# Minibinder substitutions against a Formicidae DNA polymerase

The target is a DNA-directed DNA polymerase from Formicidae, possibly just one domain of it.

Target sequence: MCDFLENAQIIKNSPLDPRNAFFGGQTGNIATRCDVAGTEKIRYIDVCSLYPYVLKTGAFPISHPKIYIGEECSKLIGVAPDFDFNSLEELIHCKILPPRDLFHPVLPYRIRDKLLFALCRSCCETFSQAECTHSLAEREFEGTWVSCELRKAVEKGYRVSKVSEIWQYEVTRYDPDTGQGGLFTGYINSFLQLKQEASGWPNECVNDEAKERYLREYEETEGIVLDKNNIAQNPGLRSVAKLCLNSFWGKFGQRSNLPNTEIVKNYQRLAALLTSPEHEITDILPVNDEVIYVSWRLRKEAVVASPQTNVVIAAFTTALARLKLYEHLELLNRRVLYYDTDSCIYISTGNPNEYEPRTGNFLGDMTDELES

Starting binder: MKEVDLASASRKERRKFMKKVLLSQGWKISKMVISKDKEYVYLYLTLKDGTKYFVRDGVENFNFNR

All structures and binding effects here are computed rather than measured, and may be mistaken.

## R14L and N61G

The binder changes R to L at position 14 and N to G at position 61. Helical R14 only grazes the target, while loop residue N61 rests on target T27 and forms backbone hydrogen bonds with N29.

The variant ranks lower than the start. No reliable pose emerges, though glycine may make the loop too flexible.

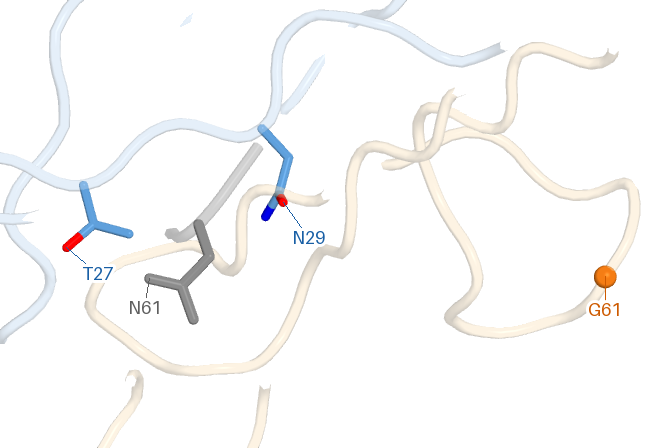
N to G at position 61, overlaid on the earlier pose near target T27 and N29, with the old side chain gray, the new one orange and target residues blue. In every panel, a dashed line is a polar contact in that particular model; the discussion ignores those that don't recur across predictions.

## E39S and N61D

Here the substitutions are E to S at position 39, where the glutamate forms a salt bridge with target K114, and N to D at position 61, beside target T27 and N29.

Predicted binding is much weaker, and the pose is uncertain. Losing the bridge or adding charge at 61 could be responsible.

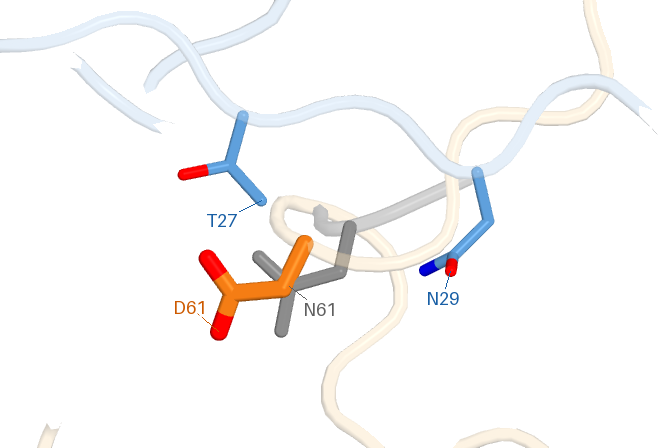
N to D at position 61, overlaid on the earlier pose near target T27 and N29.

## G26S and I29V

A binder strand takes G to S at position 26 and I to V at position 29. G26 skims target C34 and D35; I29 lies against T32 and pairs with its backbone.

This variant outperforms the start in silico and becomes the current lead. V29 keeps the same contacts, while S26 hydrogen-bonds to target D35, a plausible source of the gain. Binder R14 also gains a hydrogen bond to target Y338.

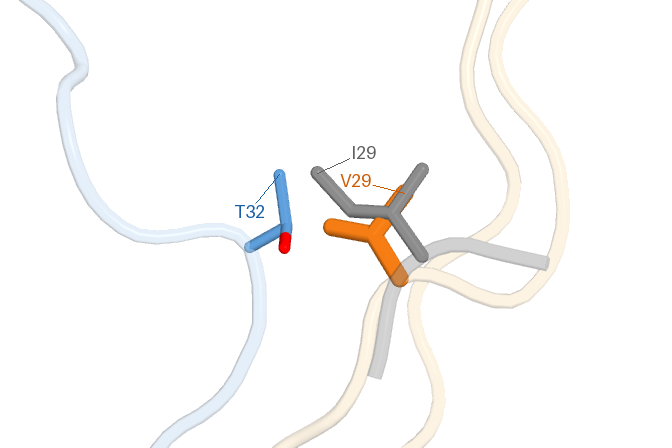
I to V at position 29, with target T32.

## I34L, E39D and F64E

The binder's loops receive I to L at position 34, E to D at position 39 and F to E at position 64. I34 and F64 both contact target Q129, and E39 pairs with K114.

Predicted affinity falls sharply. There is no dependable pose, but replacing an interface ring with a charge is one suspect.

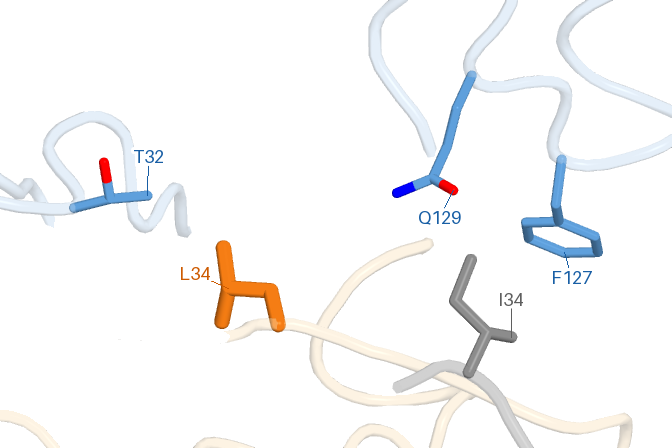
I to L at position 34, overlaid on the earlier pose near target T32, F127 and Q129.

## L22A and V29L

This variant has L to A at position 22 and V to L at position 29. Helical L22 sits against target I42, Y44 and I345, and V29 against T32.

It is superior by the score and becomes the current lead. A22 touches target I345 and L370, and L29 adds I30. Binder M18 now reaches target Y44, and binder L23 reaches L370. The helix may settle better, or the longer strand residue may help.

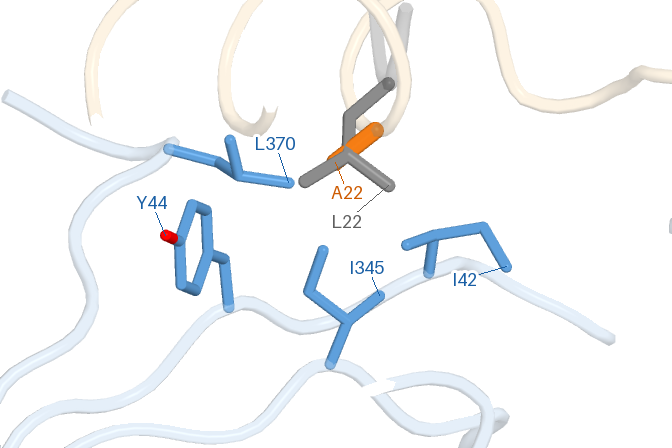
L to A at position 22, with target I42, Y44, I345 and L370.

## K19F and K38Y

The substitutions are K to F at position 19 and K to Y at position 38. K19 contacts target Y44 and L370 and hydrogen-bonds to the E369 backbone; K38 leans on F127.

Predicted binding is weaker than for the current lead. Both rings keep those packing partners, but F19 cannot donate the lysine's hydrogen bond, which may matter.

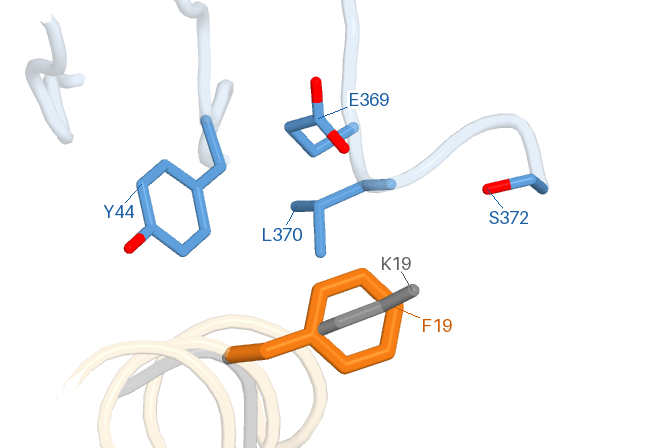
K to F at position 19, with target Y44, E369, L370 and S372.

## K38Q

The only change is K to Q at position 38, the loop residue resting on target F127.

The ranking is essentially unchanged, so the current lead stays. Q38 keeps F127 and hydrogen-bonds to target R112 and the T126 backbone. Such bonds may merely replace ones to water.

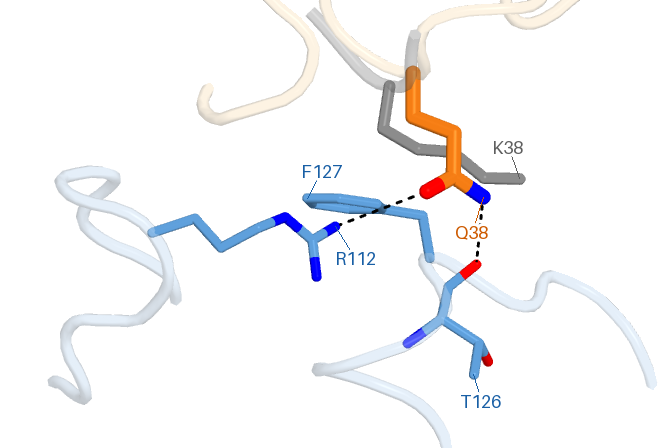
K to Q at position 38, with target R112, T126 and F127.

## A22Y, W27L and E60L

This combines A to Y at position 22, W to L at position 27 and E to L at position 60. A22 touches target I345 and L370. W27 contacts I30, C34 and L337 and pairs with the C34 backbone, while E60 forms a salt bridge with K114.

The variant ranks far lower, and the pose shifts. Y22 and L60 find hydrophobic partners, but L27 hardly reaches the target. The K114 bridge from position 60 disappears, as do those from binder R11 to target D342 and binder R15 to target D46. Removing the ring at 27 may unseat the strand.

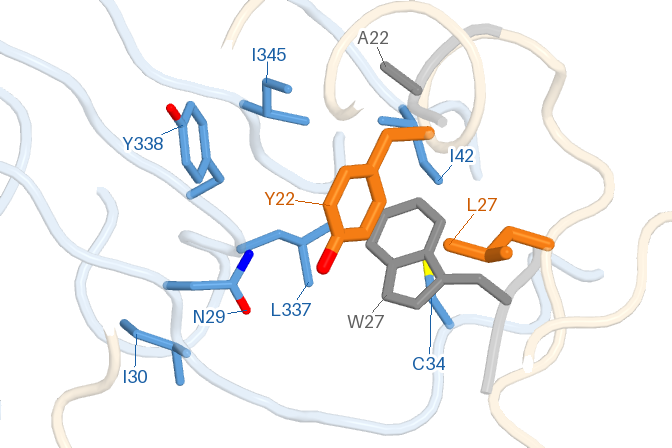
A to Y at position 22 and W to L at position 27, with target N29, I30, C34, I42, L337, Y338 and I345.

## R14Q and E39D

The binder takes R to Q at position 14 and E to D at position 39. R14 hydrogen-bonds to target Y338, and E39 pairs with K114.

Predicted affinity falls. D39 preserves the salt bridge, whereas Q14 loses Y338 and only brushes D340. That points toward position 14, although the shorter acid could contribute.

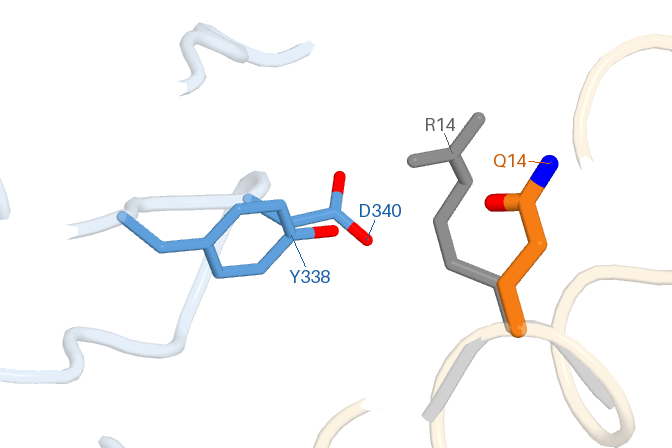
R to Q at position 14, with target Y338 and D340.

## W27F

This variant changes W to F at position 27. The tryptophan contacts target I30, C34 and L337, with hydrogen bonds to the A31 and C34 backbones.

Predicted binding is stronger, making this the current lead. F27 gives up the A31 hydrogen bond but retains the C34 pairing and nestles among target A31, R33, C34, I42 and L337. The smaller ring apparently fits this largely hydrophobic site better.

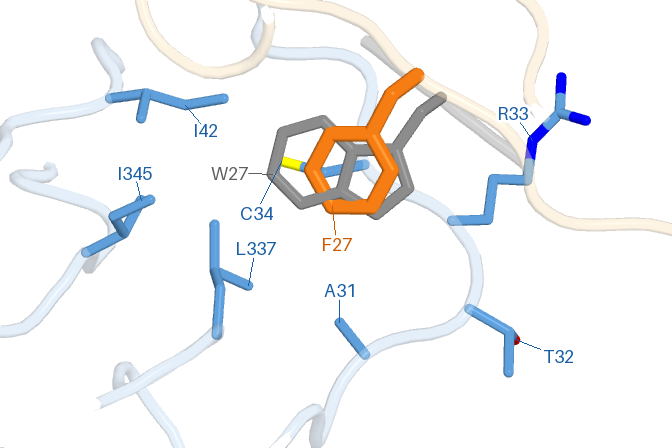
W to F at position 27, with target A31, T32, R33, C34, I42, L337 and I345.

## L23K, E39R and E60M

Here L to K at position 23 accompanies E to R at position 39 and E to M at position 60. L23 touches target L370, and both glutamates pair with K114.

The variant underperforms in silico. K23 still reaches L370, but R39 and M60 make only glancing contacts. The likely cost is leaving target K114 without either acid and placing a positive charge nearby.

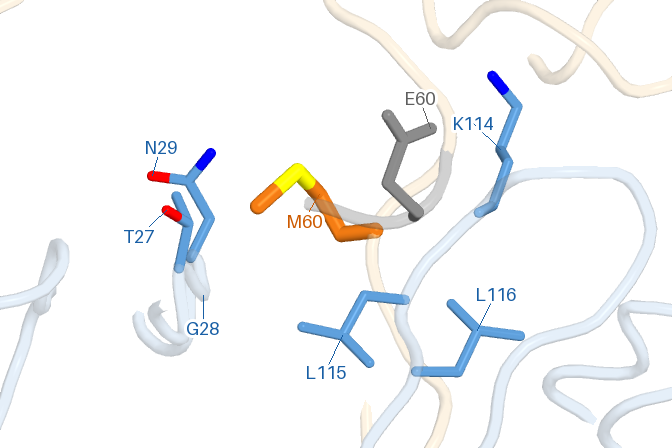
E to M at position 60, with target T27, G28, N29, K114, L115 and L116.

## A22Y, L23Q and N61F

The substitutions are A to Y at position 22, L to Q at position 23 and N to F at position 61. A22 contacts target Y44, I345 and L370; L23 contacts L370; N61 meets T27 and N29.

The result is about level with the current lead, which stays. Y22 reaches target I42, L337 and Y338, and Q23 keeps L370. F61 retains the backbone bonds and adds Y338 and D340. These gains may be offset as binder M18 loses target Y44 and I345, and binder R15 loses target D342.

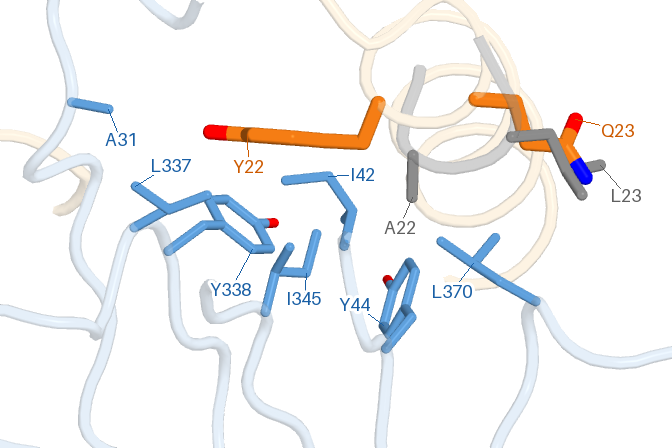
A to Y at position 22 and L to Q at position 23, with target A31, I42, Y44, L337, Y338, I345 and L370.

## R11L

The single substitution is R to L at position 11. This helical arginine forms salt bridges with target D340 and D342 and hydrogen-bonds to T341.

It is inferior by the score. L11 scarcely touches D340, suggesting that this acidic loop needs a positive partner.

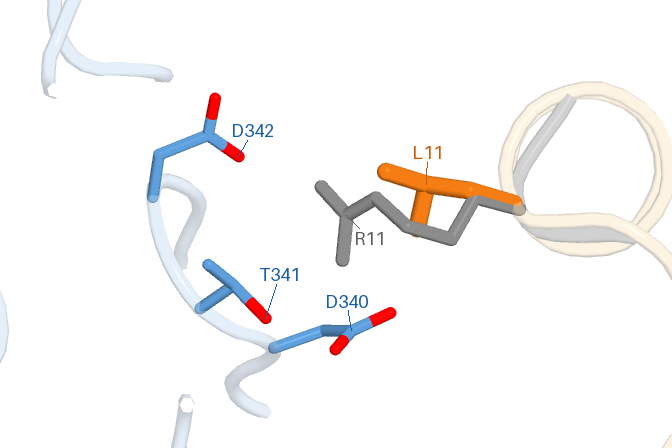
R to L at position 11, with target D340, T341 and D342.

## A22V and N63G

This variant carries A to V at position 22 and N to G at position 63. A22 lies against target Y44, I345 and L370, while N63 only skims N29 and F117.

It ranks lower. V22 adds target I42, G63 makes little contact, and binder F27 loses target A31. The contacts give no clear explanation, though valine is a poorer helix former and glycine may loosen the loop.

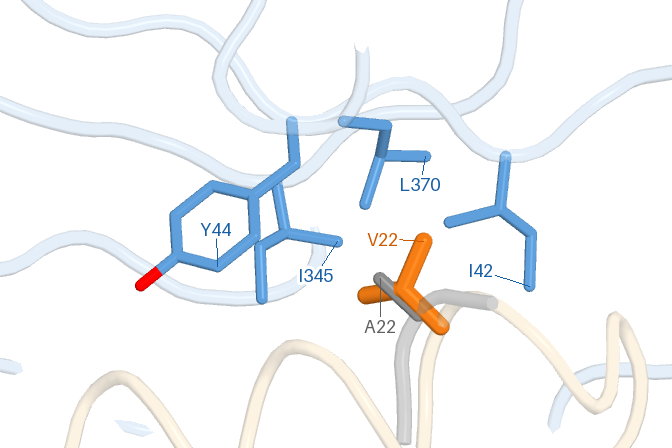
A to V at position 22, with target I42, Y44, I345 and L370.

## R15K, F62Y and N63F

The changes are R to K at position 15, F to Y at position 62 and N to F at position 63. R15 forms salt bridges with target D46, D342 and E369. F62 rests on N29, and N63 has little contact.

Predicted affinity rises, and this becomes the current lead. K15 keeps only the D46 bridge, and Y62 adds a backbone hydrogen bond to target Q129. F63 tucks among target L116, A118, C123, C124, F127, S128 and Q129, while binder F64 gains target I30 and F103. Burying the new ring is the likeliest benefit, though it is not tested alone.

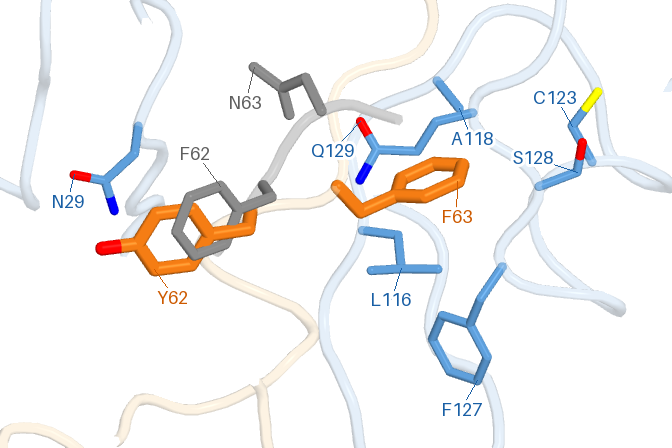
N to F at position 63 and F to Y at position 62, with target N29, L116, A118, C123, F127, S128 and Q129.

## K15H, K38N and E60Y

The binder receives K to H at position 15, K to N at position 38 and E to Y at position 60. K15 pairs with target D46 and E60 with K114; K38 lightly touches the area around F127.

Predicted binding is far weaker. H15 turns to target Y44 and E369, N38 contacts F127, and Y60 lies against K114. Both salt bridges are gone, probably explaining much of the drop.

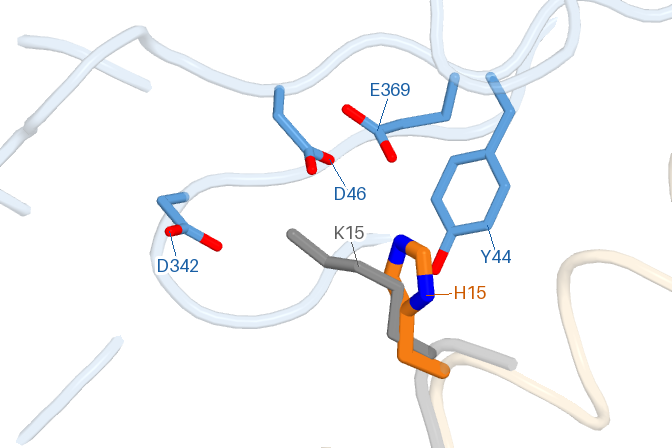
K to H at position 15, with target Y44, D46, D342 and E369.

## R11K

This variant changes R to K at position 11, where the arginine engages target D340, T341 and D342.

Predicted affinity holds about steady, and the current lead is kept. K11 retains only the D342 bridge. Given the loss with leucine, charge seems more important here than arginine's extra contacts.

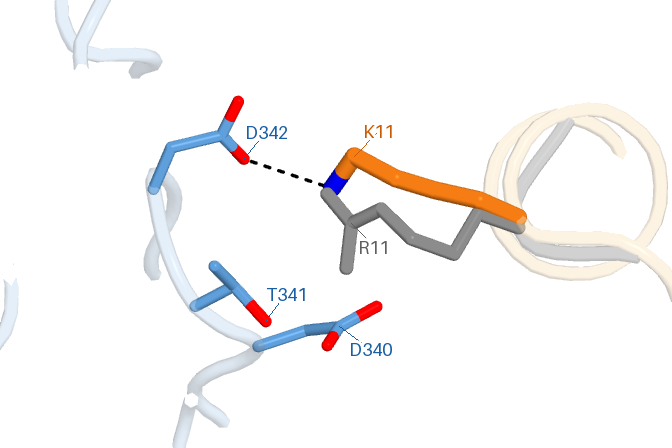
R to K at position 11, with target D340, T341 and D342.

## What the predictions favor

The best design is the variant that introduces K15, Y62 and F63, while carrying forward A22, S26, F27 and L29. It ranks far higher than the start, with a confidently modelled interface.

Final binder: MKEVDLASASRKERKKFMKKVALSQSFKLSKMVISKDKEYVYLYLTLKDGTKYFVRDGVENYFFNR

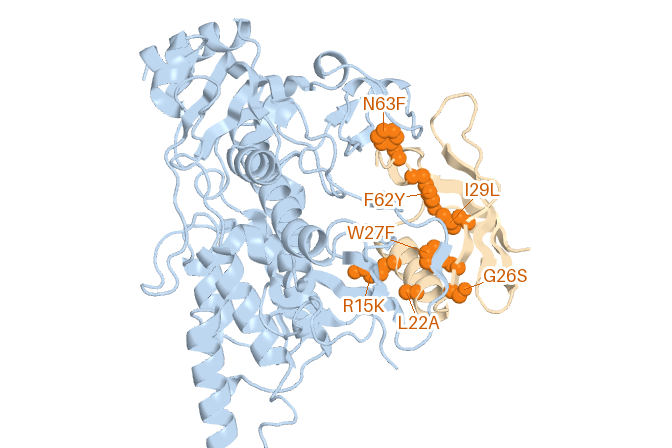
The whole final complex, with the target pale blue, the binder pale orange and side chains that differ from the start as orange spheres.

On the binder's helix, the predictions favor R or K at 11 for target D340 to D342, and a positive residue at 15 for D46. R14 and K19 seem worth keeping. M18, A22 and L23 cover the hydrophobic surface of target Y44, I345 and L370, although tyrosine at 22 is tolerated in one combination.

The binder's strand pairs with the backbone of target T32 and C34. Phenylalanine at 27 beats tryptophan in silico, flanked by serine at 26 for target D35 and leucine at 29 for T32.

In the binder's loops, the predictions favor acids at 39 and 60 for target K114, backbone bonding from 61 to target N29, and aromatic rings at 62 to 64, especially F63 beside target L116 and F127.

Avoid leucine at 11. Removing the acids facing K114, losing the ring at 27 or 64, and putting glycine at 61 or 63 also look unfavorable, though that evidence comes only from combined substitutions.